# Design review: an antibody Fv against a viral tail protein

The starting design was an antibody Fv modelled against a tail protein from a viral metagenome, possibly a single domain of it.

Target: MVKSVERRYGWETTSFRNKEGVLHNTRGPAIKTDYGGGQWDRTWYASGLRHRAGGPAEENSDGRQWWYTHGKLHRTDGPAVTFPEGNAVGHQFWIDGVPYTKEAFDLQAALMNLQIA

Starting design: VH: DVQLQESGPSLVKPSQTLSLTCSVTGDSINAGEWSWIRKFPGNRLEYMGYVYNEDGALYNPSLKSRISITRDTSKNQYYLDLNSVTTEDTATYYCANYRLDWWGQGTLVTVSA VL: DIVLTQSPATLSVTPGNSVSLSCRASQSISSSLHWYQQKSHESPRLLIKAAKLRLSGIPSRFSGSGSGTDFTLSINSVETEDFGMYFCQQNYVTTWTFGGGTKLEIK

In silico complex, binder last:
């Protein structure tokens, strides 16, 4: 993995790339930016695609989280897009890049978990 | 030091496919996601979507199935194809990085019989 | 879709005076509101990220404020190079949207 540190607009960005030049890090976020004042972004990539097993693949200091598997919004045990408490925007449910209502999500996730088990 | 440059036809006939190329210099396009945006007459901006690998993109639902955004990492280019155009697709088309902090200079595409 | 409503549509100002441009979101977007400037024959230029974070190289007369649904771009002591279009943009939800713009013009 190749680590690079770049300052742009007065902000510091750290990125990790594999030998093919794509964002990639199996040990942490593949790109993270510190904006100062407690503001930051972190994004996980595997072989150029947003991806993280067991956690959100994008998160930021305002508390939003996005779960991705191989570049697609995806989560089967909860909402793939979550917003900080007190926000009027509701959480979103996504499986393999397809959005679902909460009701449809519960059915689809149960069916997928029964097939795997 | 990243530069983006749009290229393609300035005139397209209705019902045809609008095809544009964005050439990227100063970074590899396989190092992230890359966007298309358009600006209509009257200054309305519309985010069209982004590409994240050769087989993967996310699109604005308002464009339905008419849009395709693809990339070619060997040329360090990515592409917009908009099918079945009408005069309402007349706009200035911009390529930009995912976070929209680096934009090309834009290319006006007119859809006219 | 989250609708961003910018007002006024046109703002006439004498250089040296201060102005405020409004952007209102149809639902809360926390601080995920970004301000762009577009001068005639130029591409959009990012001024302010995340409501308040001015980019390095942007003059200090530009400042952003707000959170939730109400956001303001302020320009203290407008200069002649500041005339042009100003757009707000949200990336809080997956379908990103722009405001309709405010034209800043010389009075």
């Amino acid at each position: 993995m190749v680590k690079s540190v770049e300052r742009r607009y007065g902000w510091e960005t750290t990125s990790f790339r594999n030998k093919e030049g794509v964002l990639h890090n199996t040990r942490g976020p593949a790109i993270k930016t510190d904006y100062g004042g407690g503001q930051w972004d972190r994004t996980w990539y595997a072989s150029g695609l947003r991806h993280r097993a067991g956690g959100p693949a994008e998160e930021n200091s305002d508390g939003r989280q996005w779960w991705y598997t191989h570049g697609k919004l995806h989560r089967t045990d909860g909402p793939a897009v979550t917003f900080p408490e007190g926000n009027a925007v509701g959480h979103q449910f996504w499986i393999d890049g397809v959005p679902y209502t909460k009701e449809a999500f519960d059915l689809q996730a149960a069916l997928m978990n029964l097939q795997i088990a | 030091d990243v530069q983006l440059q749009e290229s393609g036809p300035s005139l397209v006939k209705p019902s045809q496919t609008l095809s544009l190329t964005c050439s990227v210099t100063g970074d590899s396009i396989n190092a992230g996601e890359w966007s298309w945006i358009r600006k209509f007459p009257g200054n309305r901006l519309e985010y069209m979507g982004y590409v994240y690998n050769e087989d993967g993109a996310l699109y604005n639902p308002s464009l339905k199935s008419r849009i395709s955004i693809t990339r070619d990492t060997s040329k360090n280019q990515y592409y917009l194809d908009l099918n079945s155009v009408t005069t309402e697709d007349t706009a200035t088309y911009y390529c930009a990085n995912y976070r929209l902090d680096w934009w090309g200079q834009g290319t006006l595409v007119t859809v006219s019989a | 879709d989250i609708v961003l409503t910018q007002s006024p549509a046109t703002l006439s100002v004498t250089p040296g005076n201060s102005v405020s441009l409004s952007c209102r979101a149809s639902q809360s977007i926390s601080s995920s509101l970004h301000w762009y400037q577009q001068k005639s024959h130029e591409s959009p230029r990012l001024l302010i990220k995340a409501a308040k974070l001015r980019l390095s190289g942007i003059p200090s007369r530009f400042s952003g404020s707000g959170s939730g649904t109400d956001f303001t771009l302020s320009i203290n002591s407008v200069e002649t190079e500041d005339f042009g279009m100003y757009f707000c943009q949200q990336n809080y939800v997956t379908t990103w949207t722009f405001g309709g713009g405010t034209k800043l013009e010389i009075k």

All structures and binding changes were predicted computationally, and none was confirmed by measurement. Binder residues carry H: or L: for the heavy or light chain, unprefixed residues are the target's, and numbering is sequential along each chain.

The heavy chain made salt bridges from H:E33 to R50, H:R99 to D41 and H:D101 to R8. On the light chain, the CDR-L2 region lay against Y9, W11 and Y35, while CDR-L3 met R64, F83, N87 and V89. Each step was compared with the working design, the best variant up to that point.

## Step 1: H:Y52N

H:Y52, in CDR-H2, rested against the loop residues L49 and G71. With asparagine there, predicted binding went up, and the substitution was kept. H:N52 made no steady contact, but H:E54 now reached L49, so removing the ring may have let the loop settle better.

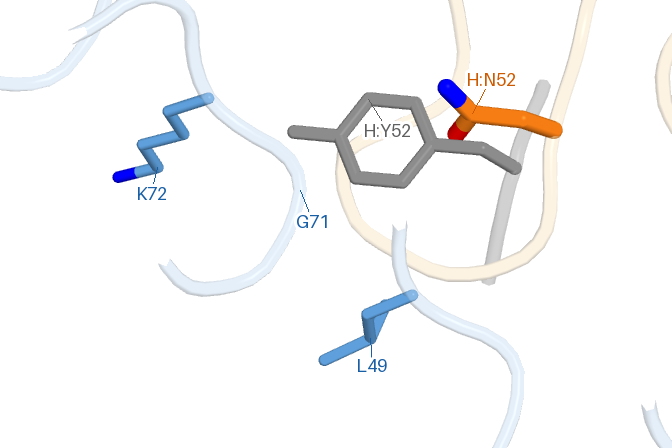
H:Y52N near L49, G71 and K72, with the old side chain gray, the new one orange and target residues blue. Here and below, any dashes link polar atoms that lie close in one sampled model; the text counts only contacts that most of the models share.

## Step 2: L:S32Y

L:S32, in CDR-L1, hydrogen-bonded to D62 and R64. In silico, L:S32Y left affinity about the same and was not kept. The tyrosine bonded to N60 and D62 and lay against R64, but its added surface perhaps only offset the lost R64 hydrogen bond.

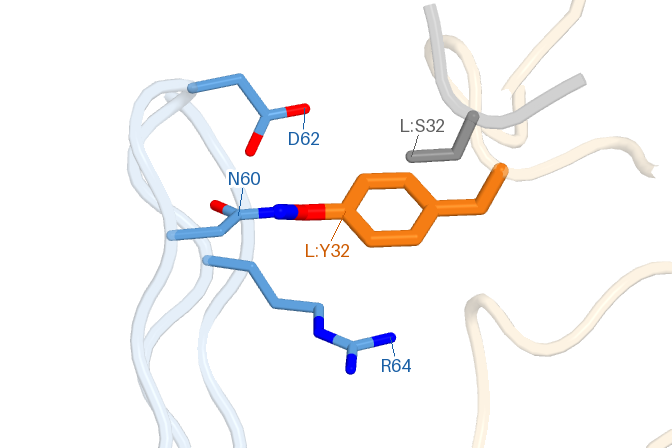
L:S32Y with N60, D62 and R64.

## Step 3: H:E33K/L:V93L

H:E33, in CDR-H1, paired with R50 and hydrogen-bonded to Y45, while L:V93, in CDR-L3, touched F83 and V89. The variant was predicted to be a far worse binder and was dropped. It could not be placed reliably on the target. Lysine facing the positive R50 was the likelier cause, though neither substitution was tested alone.

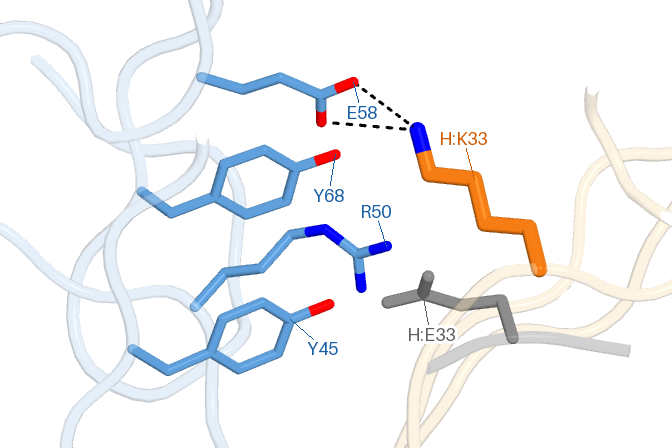
H:E33K with Y45, R50, E58 and Y68.

## Step 4: L:S28D/L:N91D

L:S28, in CDR-L1, grazed N87 and V89, and L:N91, in CDR-L3, bonded to R64 through its backbone. Once both aspartates were introduced, the modelled interaction weakened sharply, and they were discarded. No dependable binding mode emerged. Partly burying new charges may have been costly, even near an arginine.

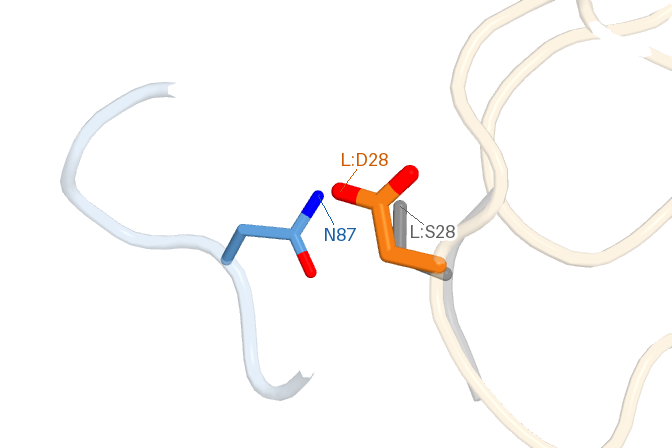
L:S28D near N87, with the variant laid onto the earlier design's pose.

## Step 5: H:A31K/L:L53Y

H:A31, in CDR-H1, lightly touched R17 and L23, while L:L53, in CDR-L2, sat against Y35 and Q39. Relative to the working design, the pair greatly weakened the predicted association and was set aside. The complex became uncertain. Repulsion between lysine and R17, or crowding by tyrosine, could have been responsible.

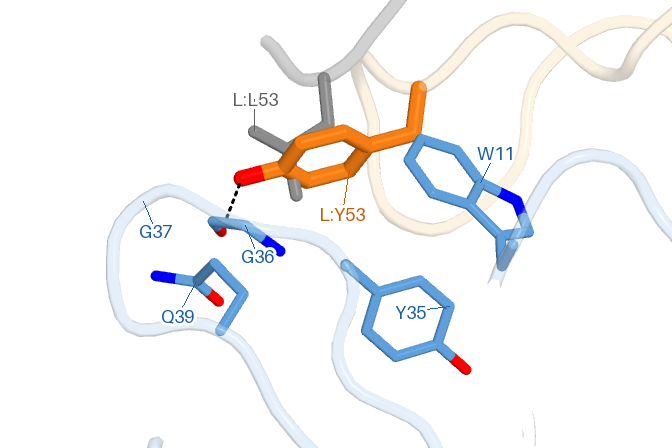
L:L53Y with W11, Y35, G36, G37 and Q39.

## Step 6: H:W102Y/L:Y92F

H:W102, in CDR-H3, leaned on R8. L:Y92, in CDR-L3, contacted R64, F83, N87 and V89, hydrogen-bonding to N87 and, by its backbone, to R64. Predicted binding stayed about level, and the working design stood.

H:Y102 added a hydrogen bond to R8. L:F92 held F83, N87 and V89 but lost both hydrogen bonds, and L:S32 lost its bond to R64. Gains and losses may have cancelled, or aromatic packing may have mattered most.

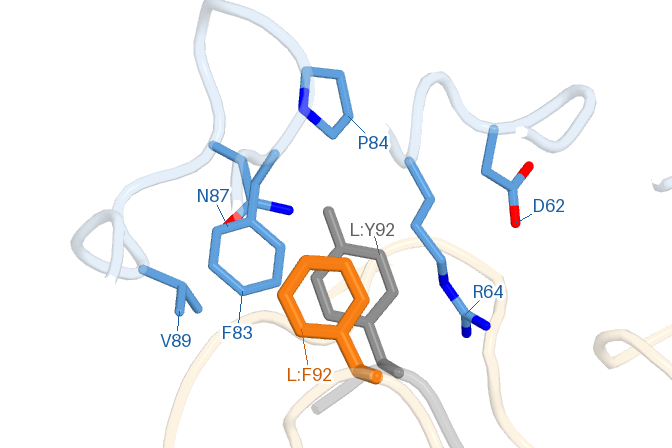
L:Y92F with R64, F83, N87 and V89.

## Step 7: H:W102Y/L:S30W

H:W102 lay against R8, and L:S30, in CDR-L1, just reached D62. In silico, this pair lowered affinity and was not retained. H:Y102 stayed on R8 and L:W30 only brushed N87, while light-chain contacts with V89, Y35 and W66 disappeared. The bulky tryptophan may have nudged the light chain without gaining a useful surface, although its effect was not isolated.

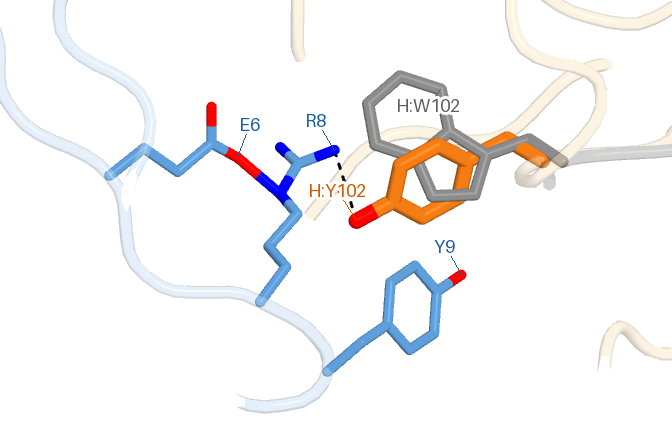
H:W102Y with E6, R8 and Y9.

## Step 8: H:Y98D/L:V93W

H:Y98, in CDR-H3, by then only skimmed R50 and E58, and L:V93 touched F83 and V89. The variant was predicted to be a far better binder and became the working design.

L:W93 spread across F83, N87, V89 and G90, whereas H:D98 had no lasting contact. The Fv shifted, bringing H:R99 onto Y35 and L:Y92 onto D62 while giving up contacts with V22, Y45 and L49. The indole plausibly covered its largely hydrophobic patch better than valine had, but the credit could not be divided between the substitutions.

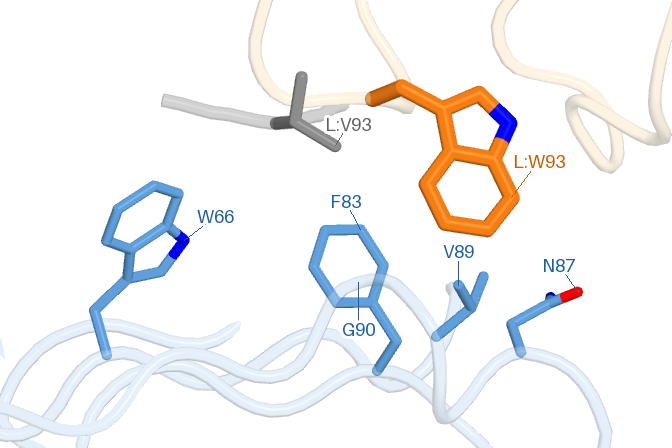
L:V93W with W66, F83, N87, V89 and G90.

## Step 9: H:W102Y/L:N91Y

H:W102 still met R8, and the L:N91 backbone still bonded to R64. Once the tyrosines were introduced, the computed interaction weakened severely, and both were dropped. No convincing complex was found. Since H:W102Y had appeared in a neutral pair, suspicion fell on L:N91, where asparagine may have supported the loop's shape in a way neither aspartate nor tyrosine could.

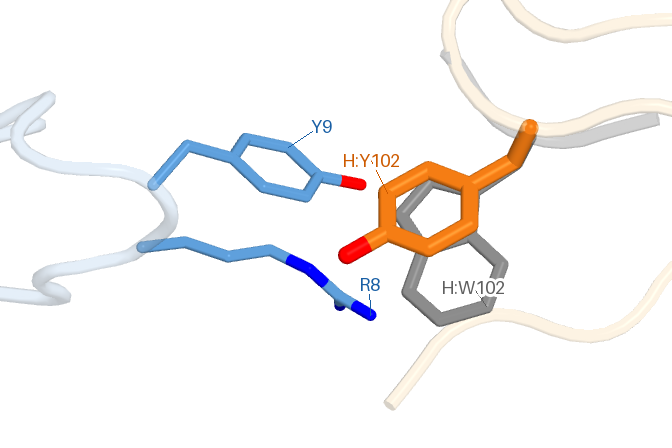
H:W102Y near R8 and Y9, with the variant laid onto the earlier design's pose.

## Step 10: L:L53S

L:L53 nestled against Y35, G36 and Q39. Relative to the working design, serine greatly weakened the predicted association, so leucine stayed. The Fv had no well-defined placement. Together with step 5, this suggested a site suited to a medium-sized hydrophobic side chain.

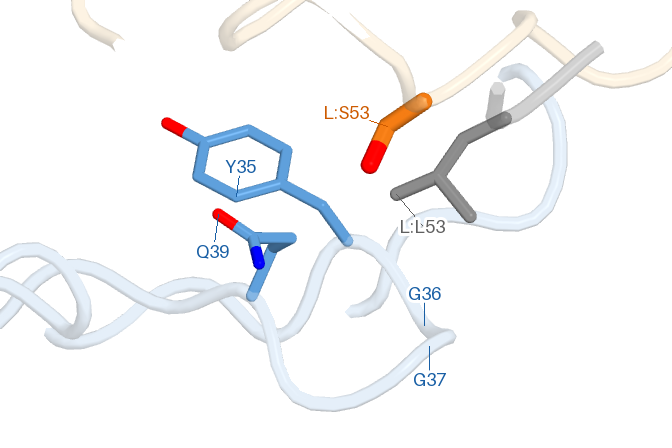
L:L53S with Y35, G36, G37 and Q39.

## Step 11: H:R99Y

H:R99, in CDR-H3, lay against W11 and Y35. With tyrosine there, predicted binding fell steeply, and the substitution was rejected. The binding mode was unresolved. Arginine's flexible, positive side chain can interact favorably with aromatic faces, which a rigid, neutral ring probably could not reproduce.

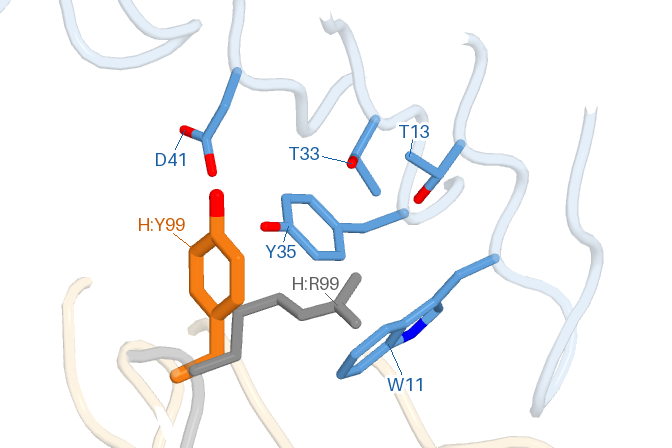
H:R99Y near W11, T33, Y35 and D41, with the variant laid onto the earlier design's pose.

## Step 12: L:L55I/L:S56Q

In CDR-L2, L:L55 touched Y9 and W11, and L:S56 made a backbone-to-backbone hydrogen bond with Y9. In silico, the pair reduced affinity and was not carried forward. The packing partners remained, but L:Q56 bonded to the G10 backbone instead. Losing the Y9 bond may have outweighed both this and a regained salt bridge from H:D101 to R8, though isoleucine's shape could also have contributed.

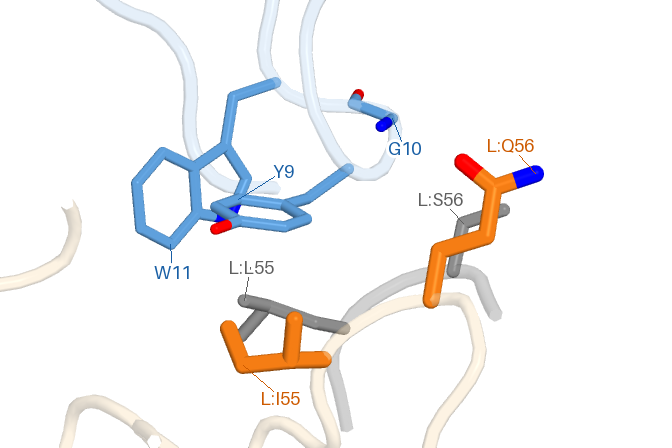
L:L55I/L:S56Q with Y9, G10 and W11.

## Step 13: L:S31I

L:S31, in CDR-L1, made only glancing contact with Q39. The isoleucine variant was predicted to bind far worse and was discarded. It yielded no trustworthy complex, and serine's slight contact did not explain so large a loss.

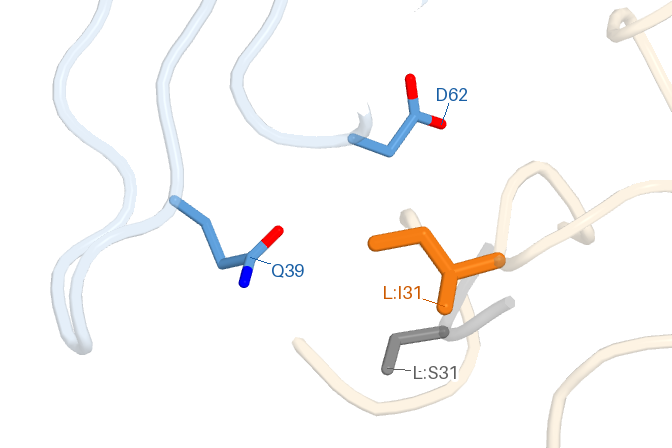
L:S31I with Q39 and D62.

## Step 14: H:G32L

H:G32, in CDR-H1, scarcely reached Y45 and R50. Once leucine was introduced, the modelled interaction strengthened, and it was kept. H:L32 met I31 on a target strand, and H:I29 gained packing and a backbone hydrogen bond with R17. These gains apparently outweighed a lost G71 contact and the approach of H:D27 to the similarly charged E6.

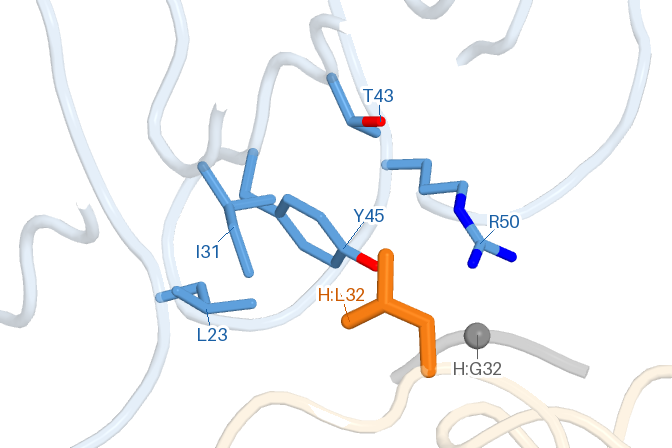
H:G32L with L23, I31, T43, Y45 and R50.

## Step 15: H:D27Y/H:R99L

H:D27, in CDR-H1, sat near E6, while H:R99 contacted W11, T33 and Y35 and hydrogen-bonded to T33. Relative to the working design, the pair greatly weakened the predicted association and was dropped.

H:Y27 rested on E6, and H:L99 kept W11 and Y35 but lost T33. H:I29 also left R17, and H:N30 lost a hydrogen bond to E6. Step 11 pointed to arginine's removal as a cause, but disturbance of CDR-H1 may have added to it.

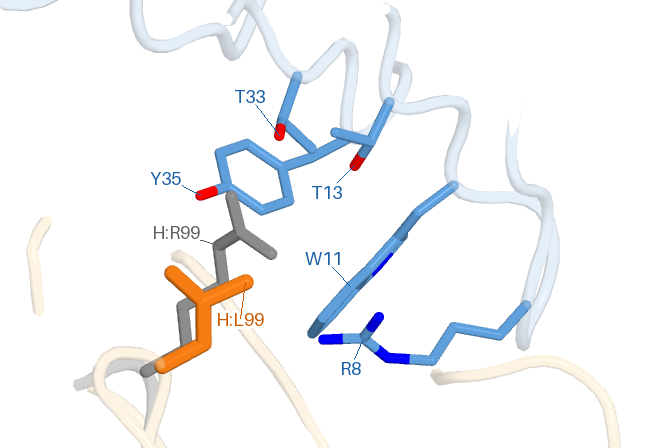
H:R99L with R8, W11, T13, T33 and Y35.

## H:G32L/H:Y52N/H:Y98D/L:V93W

The highest-ranked variant combined steps 1, 8 and 14. It had a confidently modelled interface and was predicted to bind far better than the start.

Final design: VH: DVQLQESGPSLVKPSQTLSLTCSVTGDSINALEWSWIRKFPGNRLEYMGYVNNEDGALYNPSLKSRISITRDTSKNQYYLDLNSVTTEDTATYYCANDRLDWWGQGTLVTVSA VL: DIVLTQSPATLSVTPGNSVSLSCRASQSISSSLHWYQQKSHESPRLLIKAAKLRLSGIPSRFSGSGSGTDFTLSINSVETEDFGMYFCQQNYWTTWTFGGGTKLEIK

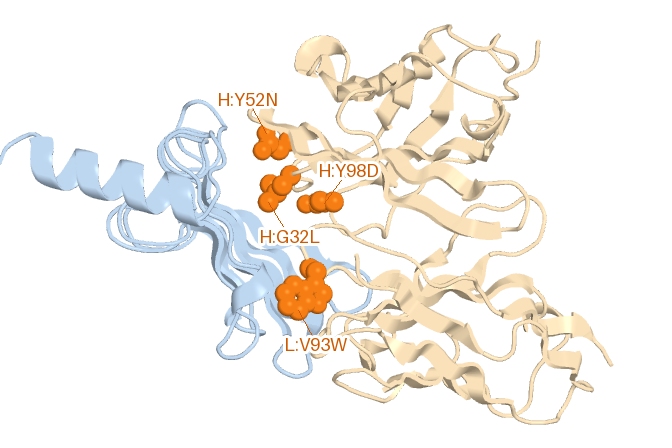
The final complex, with the target pale blue, the binder pale orange and side chains that differ from the start as orange spheres.

The predictions favored close coverage of the target's aromatic Y9, W11 and Y35. The clearest preferences there were arginine at H:99 and leucine at L:53, with weaker evidence for keeping L:L55 and the L:S56 backbone bond. Around F83, N87 and V89, they favored an aromatic ring at L:92 and tryptophan at L:93, the latter tested only alongside H:D98. They also preferred leucine at H:32 against I31 and the smaller asparagine at H:52.

The predictions argued against isoleucine at L:31 and, on paired evidence only, against a positive charge at H:33 facing R50 or replacing L:N91 beside R64. Added bulk in CDR-L1 brought no predicted benefit; the larger side chains that were retained both had hydrophobic target surface to cover.